The target is the Ragulator complex protein LAMTOR4 homolog from Dictyostelia, possibly a single domain of it. Its binding site combines a helical face with neighbouring strands and loops, and the binder is a nanobody that reaches it through the loops CDR1, CDR2 and CDR3.

Target sequence: MSAPDILKDFKGSLTIEQDGSISSASGILQESFYNNKEFASTIISMLHDVNKITSSNNQEFKRMTVSFSEQTFIVTAIGTKIYVVVQ

Starting nanobody: QVKLQESGGGLVQPGGSLRLSCASSVPIDDFFLLGWYRQAPGKQRELVAGIVFFDRTSYADSVKGRFTISRDDAKNTVFLQMNSLTTEDTAVYYCNAKSATSRVIEEYWGQGTQVTVSS

Structure prediction before any mutation:
């Protein structure tokens, strides 16, 4: 089980830098389908659009959750880094 | 066609202030990242300040407390307020922006504006 404790129930994680590079990957997100710049760019693009909405409404963005039938992706930004986990 | 144009550079005495502006030919809310870099003679270009996702600001340690990055979306302009300048701040300052699609991250640079701090 990887630290920190918030990852104990997750199947995988990514840390995405602001240039789209991936500085850390674990679990199922180590696979090349996820561990690449195109996936990172998609996540960044989605976060940008969500933050555009929350910023326009003077609301604080906390996290973005994208649910599929088999998997749920949770995405957040802390500082300049972007964190993705899969449940 | 994205164009970024810096202005506000010049010669200033130590302890002085300058405000840099970066005007964008497109709305700046098109960019997930807006920033200022600088390059001193013989040194590598370094990040000075950035805004990510509209409101997450960051600063190089050497400028924290002295410089403030801000944005004015109505004017399509990013600013860098520089206070308490020292000779170590002498450099060409570049505006930088990044946009993202589902496939690619695009990066844009201005031409740069010279800031010279000397007595």
């Amino acid at each position: 089980m990887s630290a920190p404790d918030i990852l104990k129930d997750f199947k995988g994680s990514l840390t995405i830098e602001q240039d789209g590079s991936i500085s850390s990957a674990s679990g199922i997100l180590q696979e090349s389908f996820y561990n690449n710049k195109e996936f990172a760019s998609t996540i960044i693009s989605m976060l940008h659009d969500v933050n555009k909405i929350t910023s326009s409404n003077n609301q604080e963005f906390k996290r973005m959750t994208v649910s599929f039938s088999e998997q749920t992706f949770i995405v957040t930004a802390i500082g300049t880094k972007i964190y993705v986990v899969v449940q | 066609q994205v164009k970024l144009q810096e202005s506000g550079g010049g010669l200033v005495q130590p302890g002085g202030s300058l405000r840099l502006s970066c005007a964008s030919s497109v709305p700046i809310d098109d960019f997930f990242l807006l920033g200022w870099y600088r390059q001193a003679p013989g040194k590598q270009r370094e990040l000075v300040a950035g805004i990510v996702f509209f409101d997450r600001t960051s600063y190089a340690d050497s400028v924290k407390g002295r410089f403030t990055i801000s944005r004015d979306d109505a004017k399509n302009t990013v600013f860098l307020q520089m206070n308490s300048l020292t000779t170590e701040d002498t450099a060409v300052y570049y505006c930088n922006a990044k946009s993202a699609t589902s496939r690619v991250i695009e990066e844009y640079w201005g031409q740069g504006t010279q800031v010279t701090v000397s007595s």

All structures, and all verdicts on whether a substitution helps, harms or preserves binding, are computed rather than measured. Substitutions always refer to the binder, and each design modifies the running best, initially the starting nanobody.

Under the p.Asp29Ser + p.Phe32Tyr + p.Leu33Trp + p.Val52Phe design, interaction with the target is predicted to be favoured. In CDR1, Ser29 gives up a salt bridge to target Lys52 but keeps its backbone hydrogen bond to target His48. Tyr32 adds a hydroxyl and bonds to the backbone of target Gln18, while the larger Trp33 reaches target Thr80. In CDR2, Phe52 rests against target Gln18, Thr80 and Ile82, a surface valine hardly reached. Better filling of the interface may explain the gain, though no single substitution can be credited. This becomes the running best.

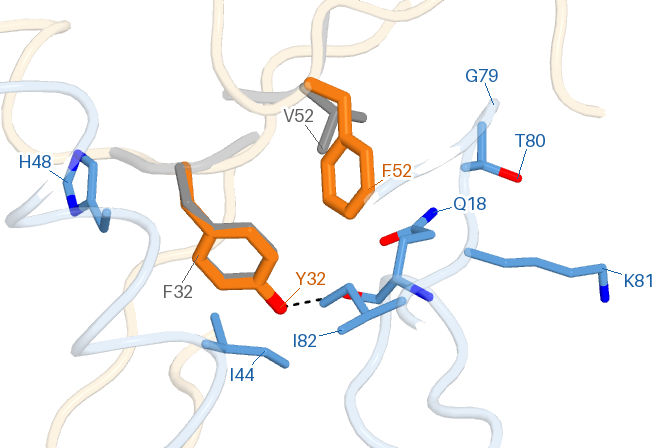
Binder p.Phe32Tyr and p.Val52Phe, with old side chains in gray, new ones in orange and target residues, including Gln18, His48, Thr80 and Ile82, in blue. These views use one predicted model apiece and draw its polar contacts as dashes; some don't hold up in repeat predictions, and the text doesn't count them.

In the model, p.Trp33Arg likely disfavours complex formation. Arg33 hydrogen-bonds to target Gln18 but loses tryptophan's contact with target Thr80, and binder Lys98 loses its own bond to that glutamine. A broad ring seems to suit this spot better than a flexible, charged chain, and Trp33 stays.

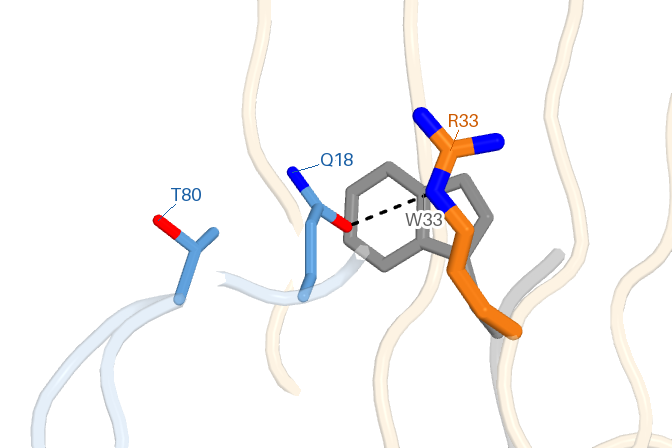
Binder p.Trp33Arg beside target Gln18 and Thr80.

Think of p.Ser29Pro + p.Asp30Asn + p.Tyr32Ser + p.Ser102Asn as a predicted downgrade to binding. Pro29 and, in CDR3, Asn102 preserve their backbone hydrogen bonds, but little Ser32 reaches neither target Ile44 nor the backbone of target Gln18. Losing the ring is a plausible cause, although it is not isolated here. The design is set aside.

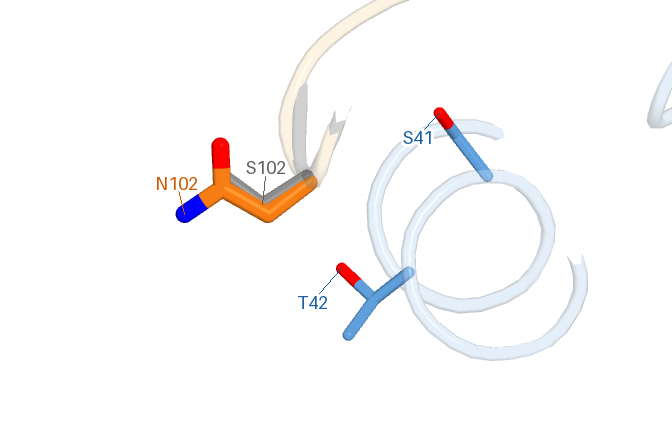
Binder p.Ser102Asn beside target Ser41 and Thr42.

On its own, p.Asp30Asn probably makes no difference to modelled binding. Aspartate and asparagine alike only graze target His48, so the charge appears dispensable, and the previous setback more likely lies with the other substitutions. The running best keeps Asp30.

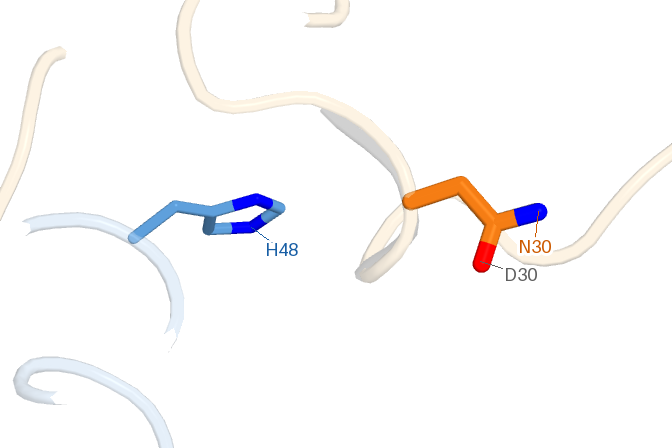
Binder p.Asp30Asn near target His48.

With p.Trp33Tyr + p.Phe53Pro + p.Arg56His + p.Arg103Tyr, interaction is expected to be disfavoured. Tyr33 makes no lasting contact, and Pro53 in CDR2 leaves the largely hydrophobic patch of target Ile44, Leu47, His48 and Ile82. His56 lacks arginine's hydrogen bonds, while Tyr103 turns a salt bridge with target Glu38 into simple packing. Any of these losses could matter, and the running best stands.

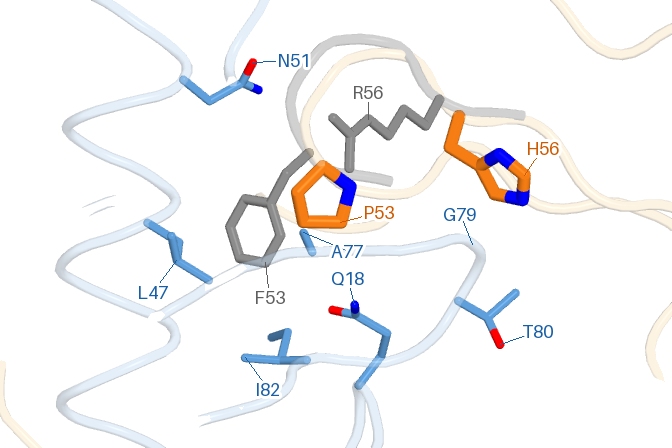
Binder p.Phe53Pro and p.Arg56His among target residues including Leu47, Asn51, Gly79 and Ile82.

By prediction, p.Phe52Asn likely leaves complex formation unaffected. The ring's packing against target Gln18, Thr80 and Ile82 gives way to a hydrogen bond with the backbone of target Gly79. A polar contact with this loop may compensate for the lost surface. Phe52 is retained.

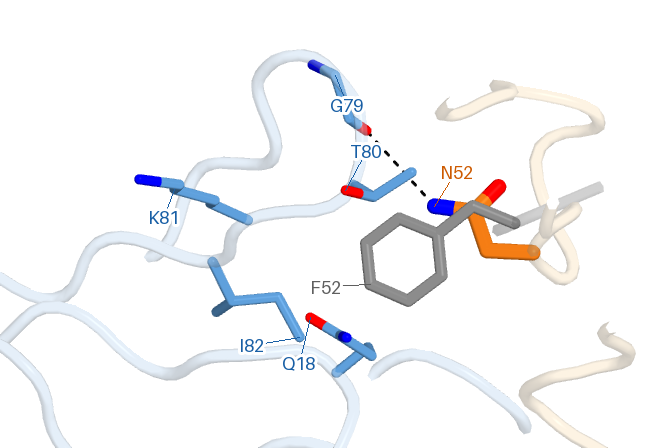
Binder p.Phe52Asn beside target Gln18, Gly79, Thr80 and Ile82.

Think of p.Arg56His, now alone, as a computed upgrade to binding. This CDR2 residue surrenders hydrogen bonds to the backbone of target Phe61 and Ala77 and settles against target Gly79, while binder Phe54 gains contact with target Ala77. The shorter side chain may leave its neighbour more room, and hydrogen bonds from a flexible arginine can be worth less than they look. His56 joins the running best.

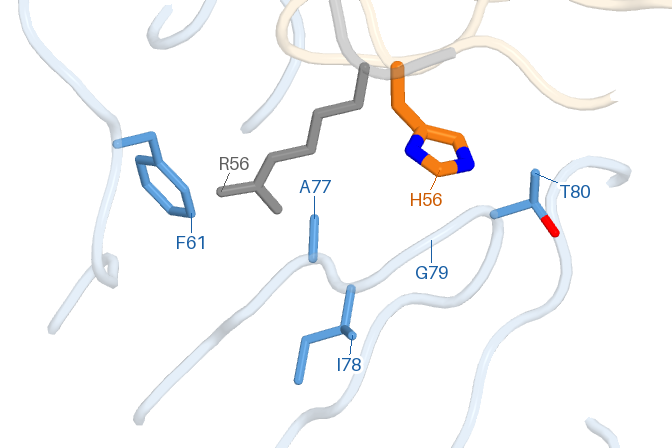
Binder p.Arg56His near target Phe61, Ala77 and Gly79.

The combination p.Tyr32Phe + p.Ser58Thr + p.Lys98Tyr + p.Thr101Ser probably impairs predicted binding. Phe32 and Tyr98 lack the hydrogen bonds their predecessors made to target Gln18. In CDR3, Ser101 lets go of target Ser41, and Ala100 loses target Ile44 and Ser45. Extra packing by binder Phe52 apparently cannot make up for these losses, and the design is dropped.

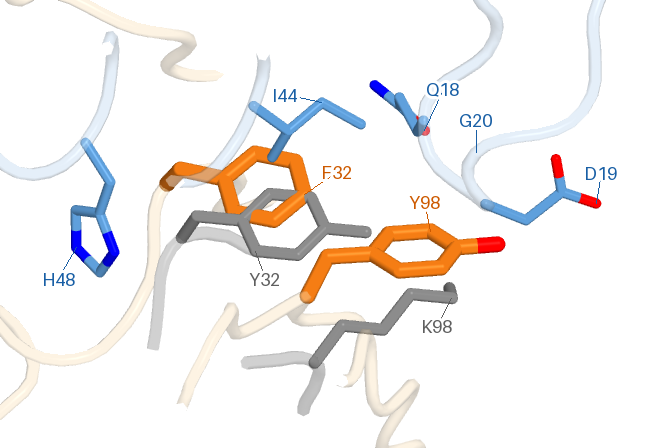
Binder p.Tyr32Phe and p.Lys98Tyr near target Gln18, Asp19, Ile44 and His48.

Under the p.Ser58Asp design, interaction is predicted to be essentially unaffected. Aspartate leans on target Thr80, which serine only brushed, but its charge finds no partner at this edge of CDR2. Ser58 stays.

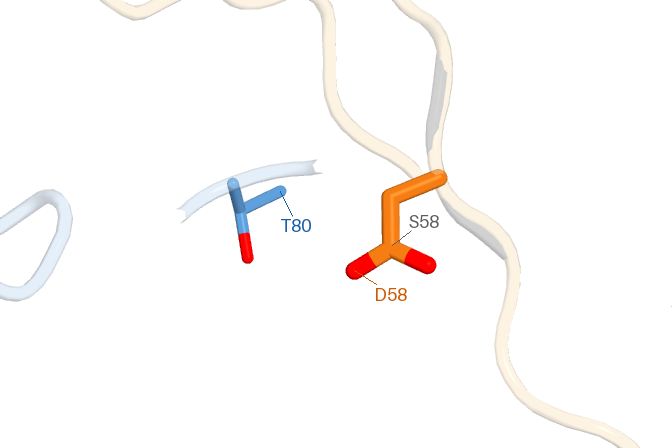
Binder p.Ser58Asp beside target Thr80.

In the model, p.Phe53Tyr likely disfavours complex formation, and by a wide margin. Tyr53 keeps phenylalanine's packing partners and even bonds to the backbone of target Ile44, though binder His56 loses target Gly79. These contacts hardly explain so large a drop. Perhaps the hydroxyl crowds a snug hydrophobic site or is costly to strip of water. The running best is unchanged.

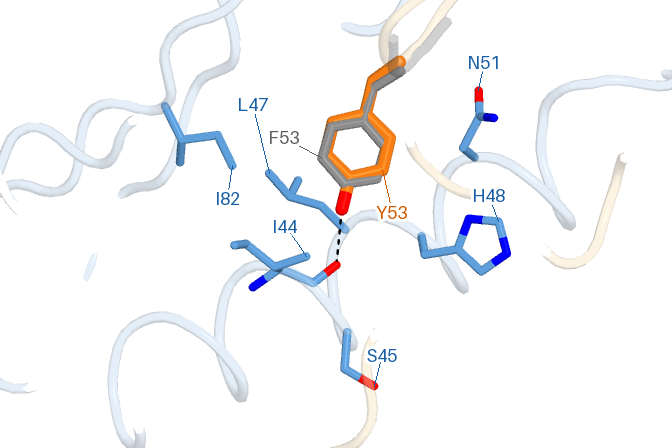
Binder p.Phe53Tyr among target Ile44, Leu47, His48, Asn51 and Ile82.

Think of p.Ser29Gln + p.Phe53Asn + p.Ser58Ala + p.Ser102Thr as a large downgrade to expected binding. The nanobody cannot be placed reliably on the target, so its new contacts are unknown. Polar Asn53 facing the hydrophobic patch is a reasonable suspect, but remains a guess. Nothing is carried forward.

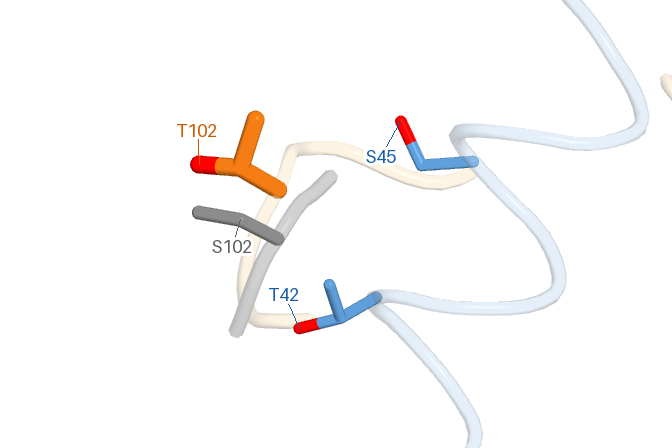
Binder p.Ser102Thr near target Thr42 and Ser45, with the variant laid onto the earlier design's pose.

The substitution p.Phe53Leu probably improves computed binding. Leu53 keeps target Leu47 and His48 while giving up target Ile44, Asn51 and Ile82, so contacts alone do not explain the gain. Taken with the tyrosine result, it suggests that a moderately sized nonpolar side chain fits here more comfortably than a ring. Leu53 enters the running best.

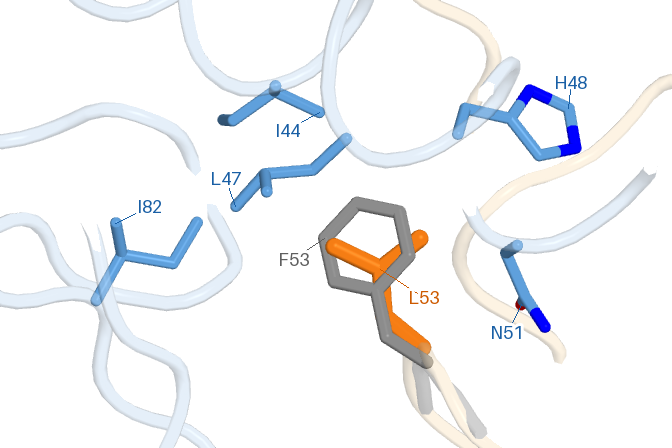
Binder p.Phe53Leu among target Ile44, Leu47, His48, Asn51 and Ile82.

With p.Ser29Thr, interaction is expected to stay about the same. This position bonds to target His48 through its backbone, which threonine offers just as serine does, and the added methyl group gains no contact. Ser29 remains.

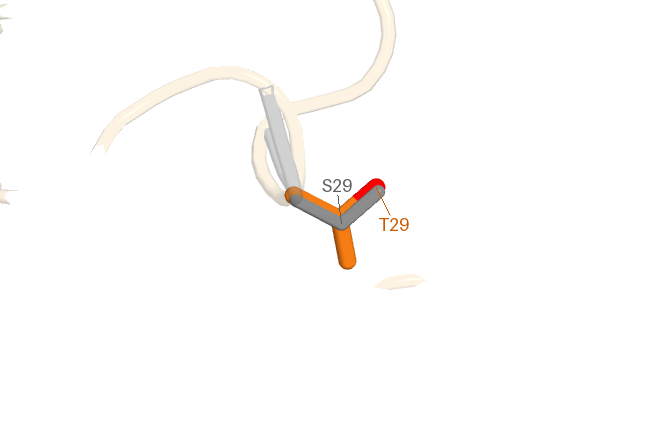
Binder p.Ser29Thr, with no target residue close enough to be drawn.

By prediction, p.Ser29Trp + p.Leu53Tyr + p.Phe54Met + p.Arg103Glu strongly disfavours complex formation. Tyr53 shifts from target Leu47 and His48 to target Asn51 and Ala77. Met54 abandons the nonpolar cluster of target Leu47, Val50, Phe61 and Ala77, and binder Phe31 loses its backbone bond to target His48. An unseated CDR2 may outweigh a new salt bridge between binder Asp30 and target Lys52. The design is set aside.

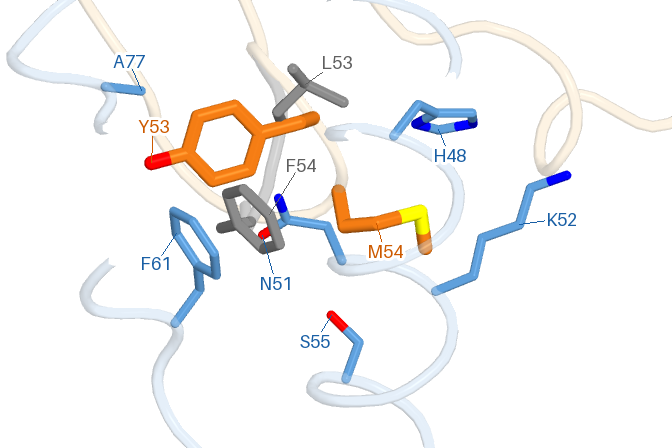
Binder p.Phe54Met and p.Leu53Tyr near target His48, Asn51, Phe61 and Ala77, with the old binder laid onto the new pose.

Think of p.Phe54Glu as a modelled downgrade to binding. Glu54 leaves that same cluster and loses the backbone bond to target Asn51. It lies instead among polar target His48, Asn51 and Lys52, hydrogen-bonding to the histidine. A carboxylate is costly to bury, and its new partners seem a poor exchange for the ring's packing. Phe54 stays.

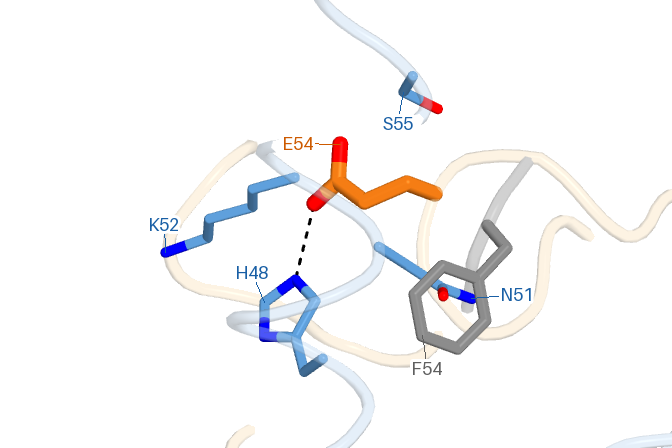
Binder p.Phe54Glu near target His48, Asn51, Lys52 and Ser55, with the old binder laid onto the new pose.

In CDR3, p.Val104Thr probably makes no difference to predicted binding. Threonine resembles valine in shape, and the hydrogen bond to target Ser41 comes from the backbone and survives. The running best keeps Val104.

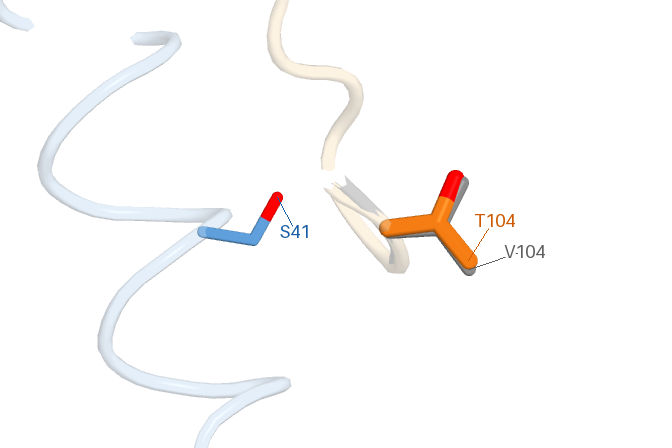
Binder p.Val104Thr beside target Ser41.

Under the p.Phe31Asn design, interaction is predicted to be strongly disfavoured. The backbone bond from this CDR1 position to target His48 disappears, as does binder Tyr32's packing on that histidine. Farther away, binder Phe54 and Lys98 lose hydrogen bonds to target Asn51 and Gln18, respectively. Such widespread losses suggest that the ring supports the shape of the binding loops, even though the residue meets the target through its backbone. Phe31 is retained.

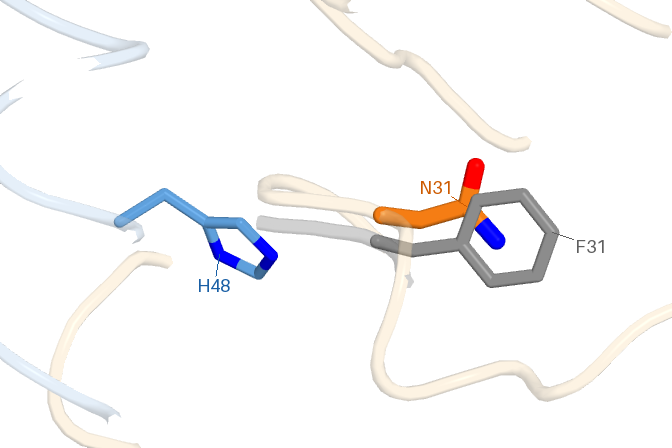
Binder p.Phe31Asn near target His48.

In the model, p.Phe52Asn + p.Leu53Phe + p.His56Arg + p.Arg103Thr likely disfavours complex formation severely. Asn52 again trades packing for a bond to target Gly79, and Arg56 returns without its former hydrogen bonds. Phe53 gains a backbone bond to target Asn51 as binder Phe54 loses its own, and binder Phe31 no longer bonds to target His48. Undoing the favourable substitutions at binder positions 53 and 56 plausibly contributes. The running best stands.

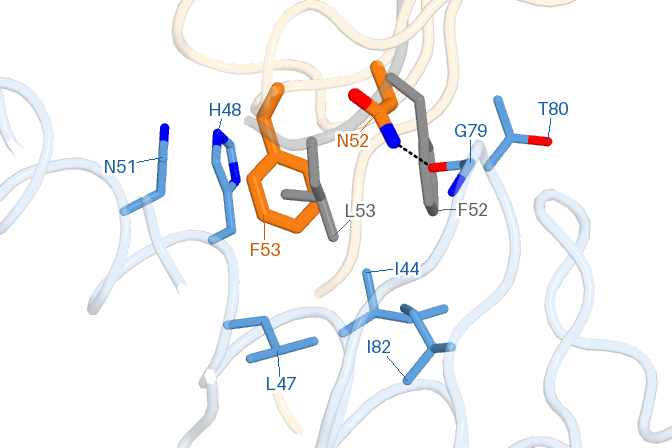
Binder p.Leu53Phe and p.Phe52Asn among target residues including Leu47, His48, Asn51 and Gly79.

Think of p.Asp30Asn + p.Phe31Met + p.Thr101Ile + p.Ser102Ile as a major downgrade to computed binding. Met31, Ile101 and Ile102 lose the backbone bonds to target His48, Ser41 and Thr42, respectively. Methionine may fail to support CDR1, and bulky isoleucines may keep CDR3 off the helix, but these effects cannot be separated. None of the substitutions is kept.

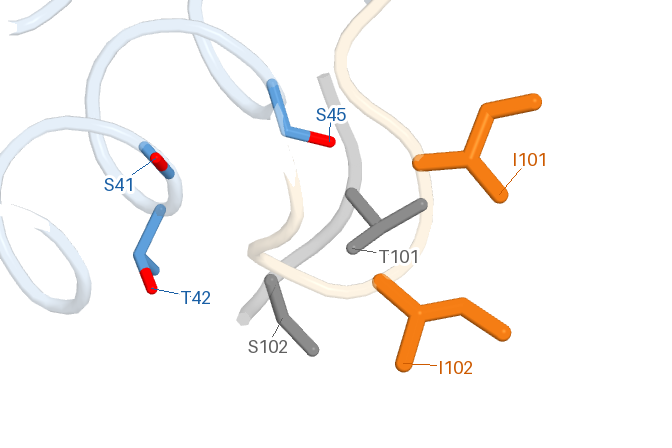
Binder p.Ser102Ile and p.Thr101Ile near target Ser41, Thr42 and Ser45.

The best design overall carries p.Asp29Ser + p.Phe32Tyr + p.Leu33Trp + p.Val52Phe + p.Phe53Leu + p.Arg56His. It is predicted to bind far better than the starting nanobody, and its interface is modelled with confidence.

Final sequence: QVKLQESGGGLVQPGGSLRLSCASSVPISDFYWLGWYRQAPGKQRELVAGIFLFDHTSYADSVKGRFTISRDDAKNTVFLQMNSLTTEDTAVYYCNAKSATSRVIEEYWGQGTQVTVSS

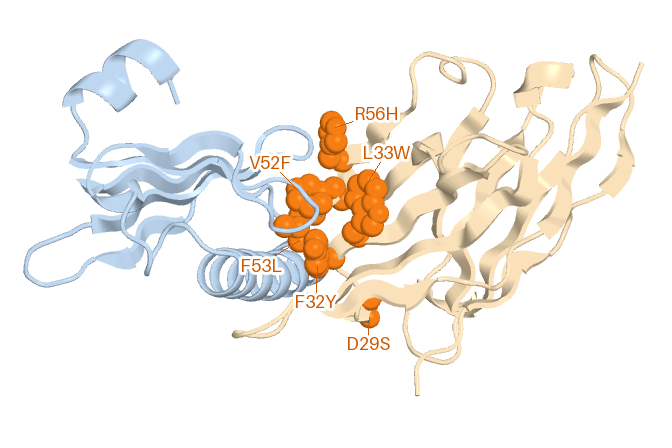
The whole final complex, with the target in pale blue, the binder in pale orange and side chains that differ from the start as orange spheres.

For this target, the predictions favour a hydrophobic centre in CDR2: leucine at binder position 53 against target Leu47 and His48, and phenylalanine at 54 against target Leu47, Val50, Phe61 and Ala77. Histidine is preferred to arginine at binder position 56, while position 52 accepts either a packing ring or a hydrogen-bonding asparagine. In CDR1 they favour aromatics, with Phe31 as a likely structural support, Tyr32 spanning target Gln18, Ile44 and His48, and Trp33 on target Gln18. The best design also keeps binder Lys98 bonded to that glutamine, and small Thr101 and Ser102 with their backbones against target Ser41 and Thr42, although these CDR3 positions are varied only in combinations.

The predictions argue against tyrosine at binder position 53, glutamate at 54, arginine at 33 and asparagine at 31, while modest substitutions at 29, 30, 58 and 104 change little. Overall, they favour well-fitted nonpolar side chains and preserved bonds from the binder's backbone to the target helix over new side-chain hydrogen bonds gained at their expense.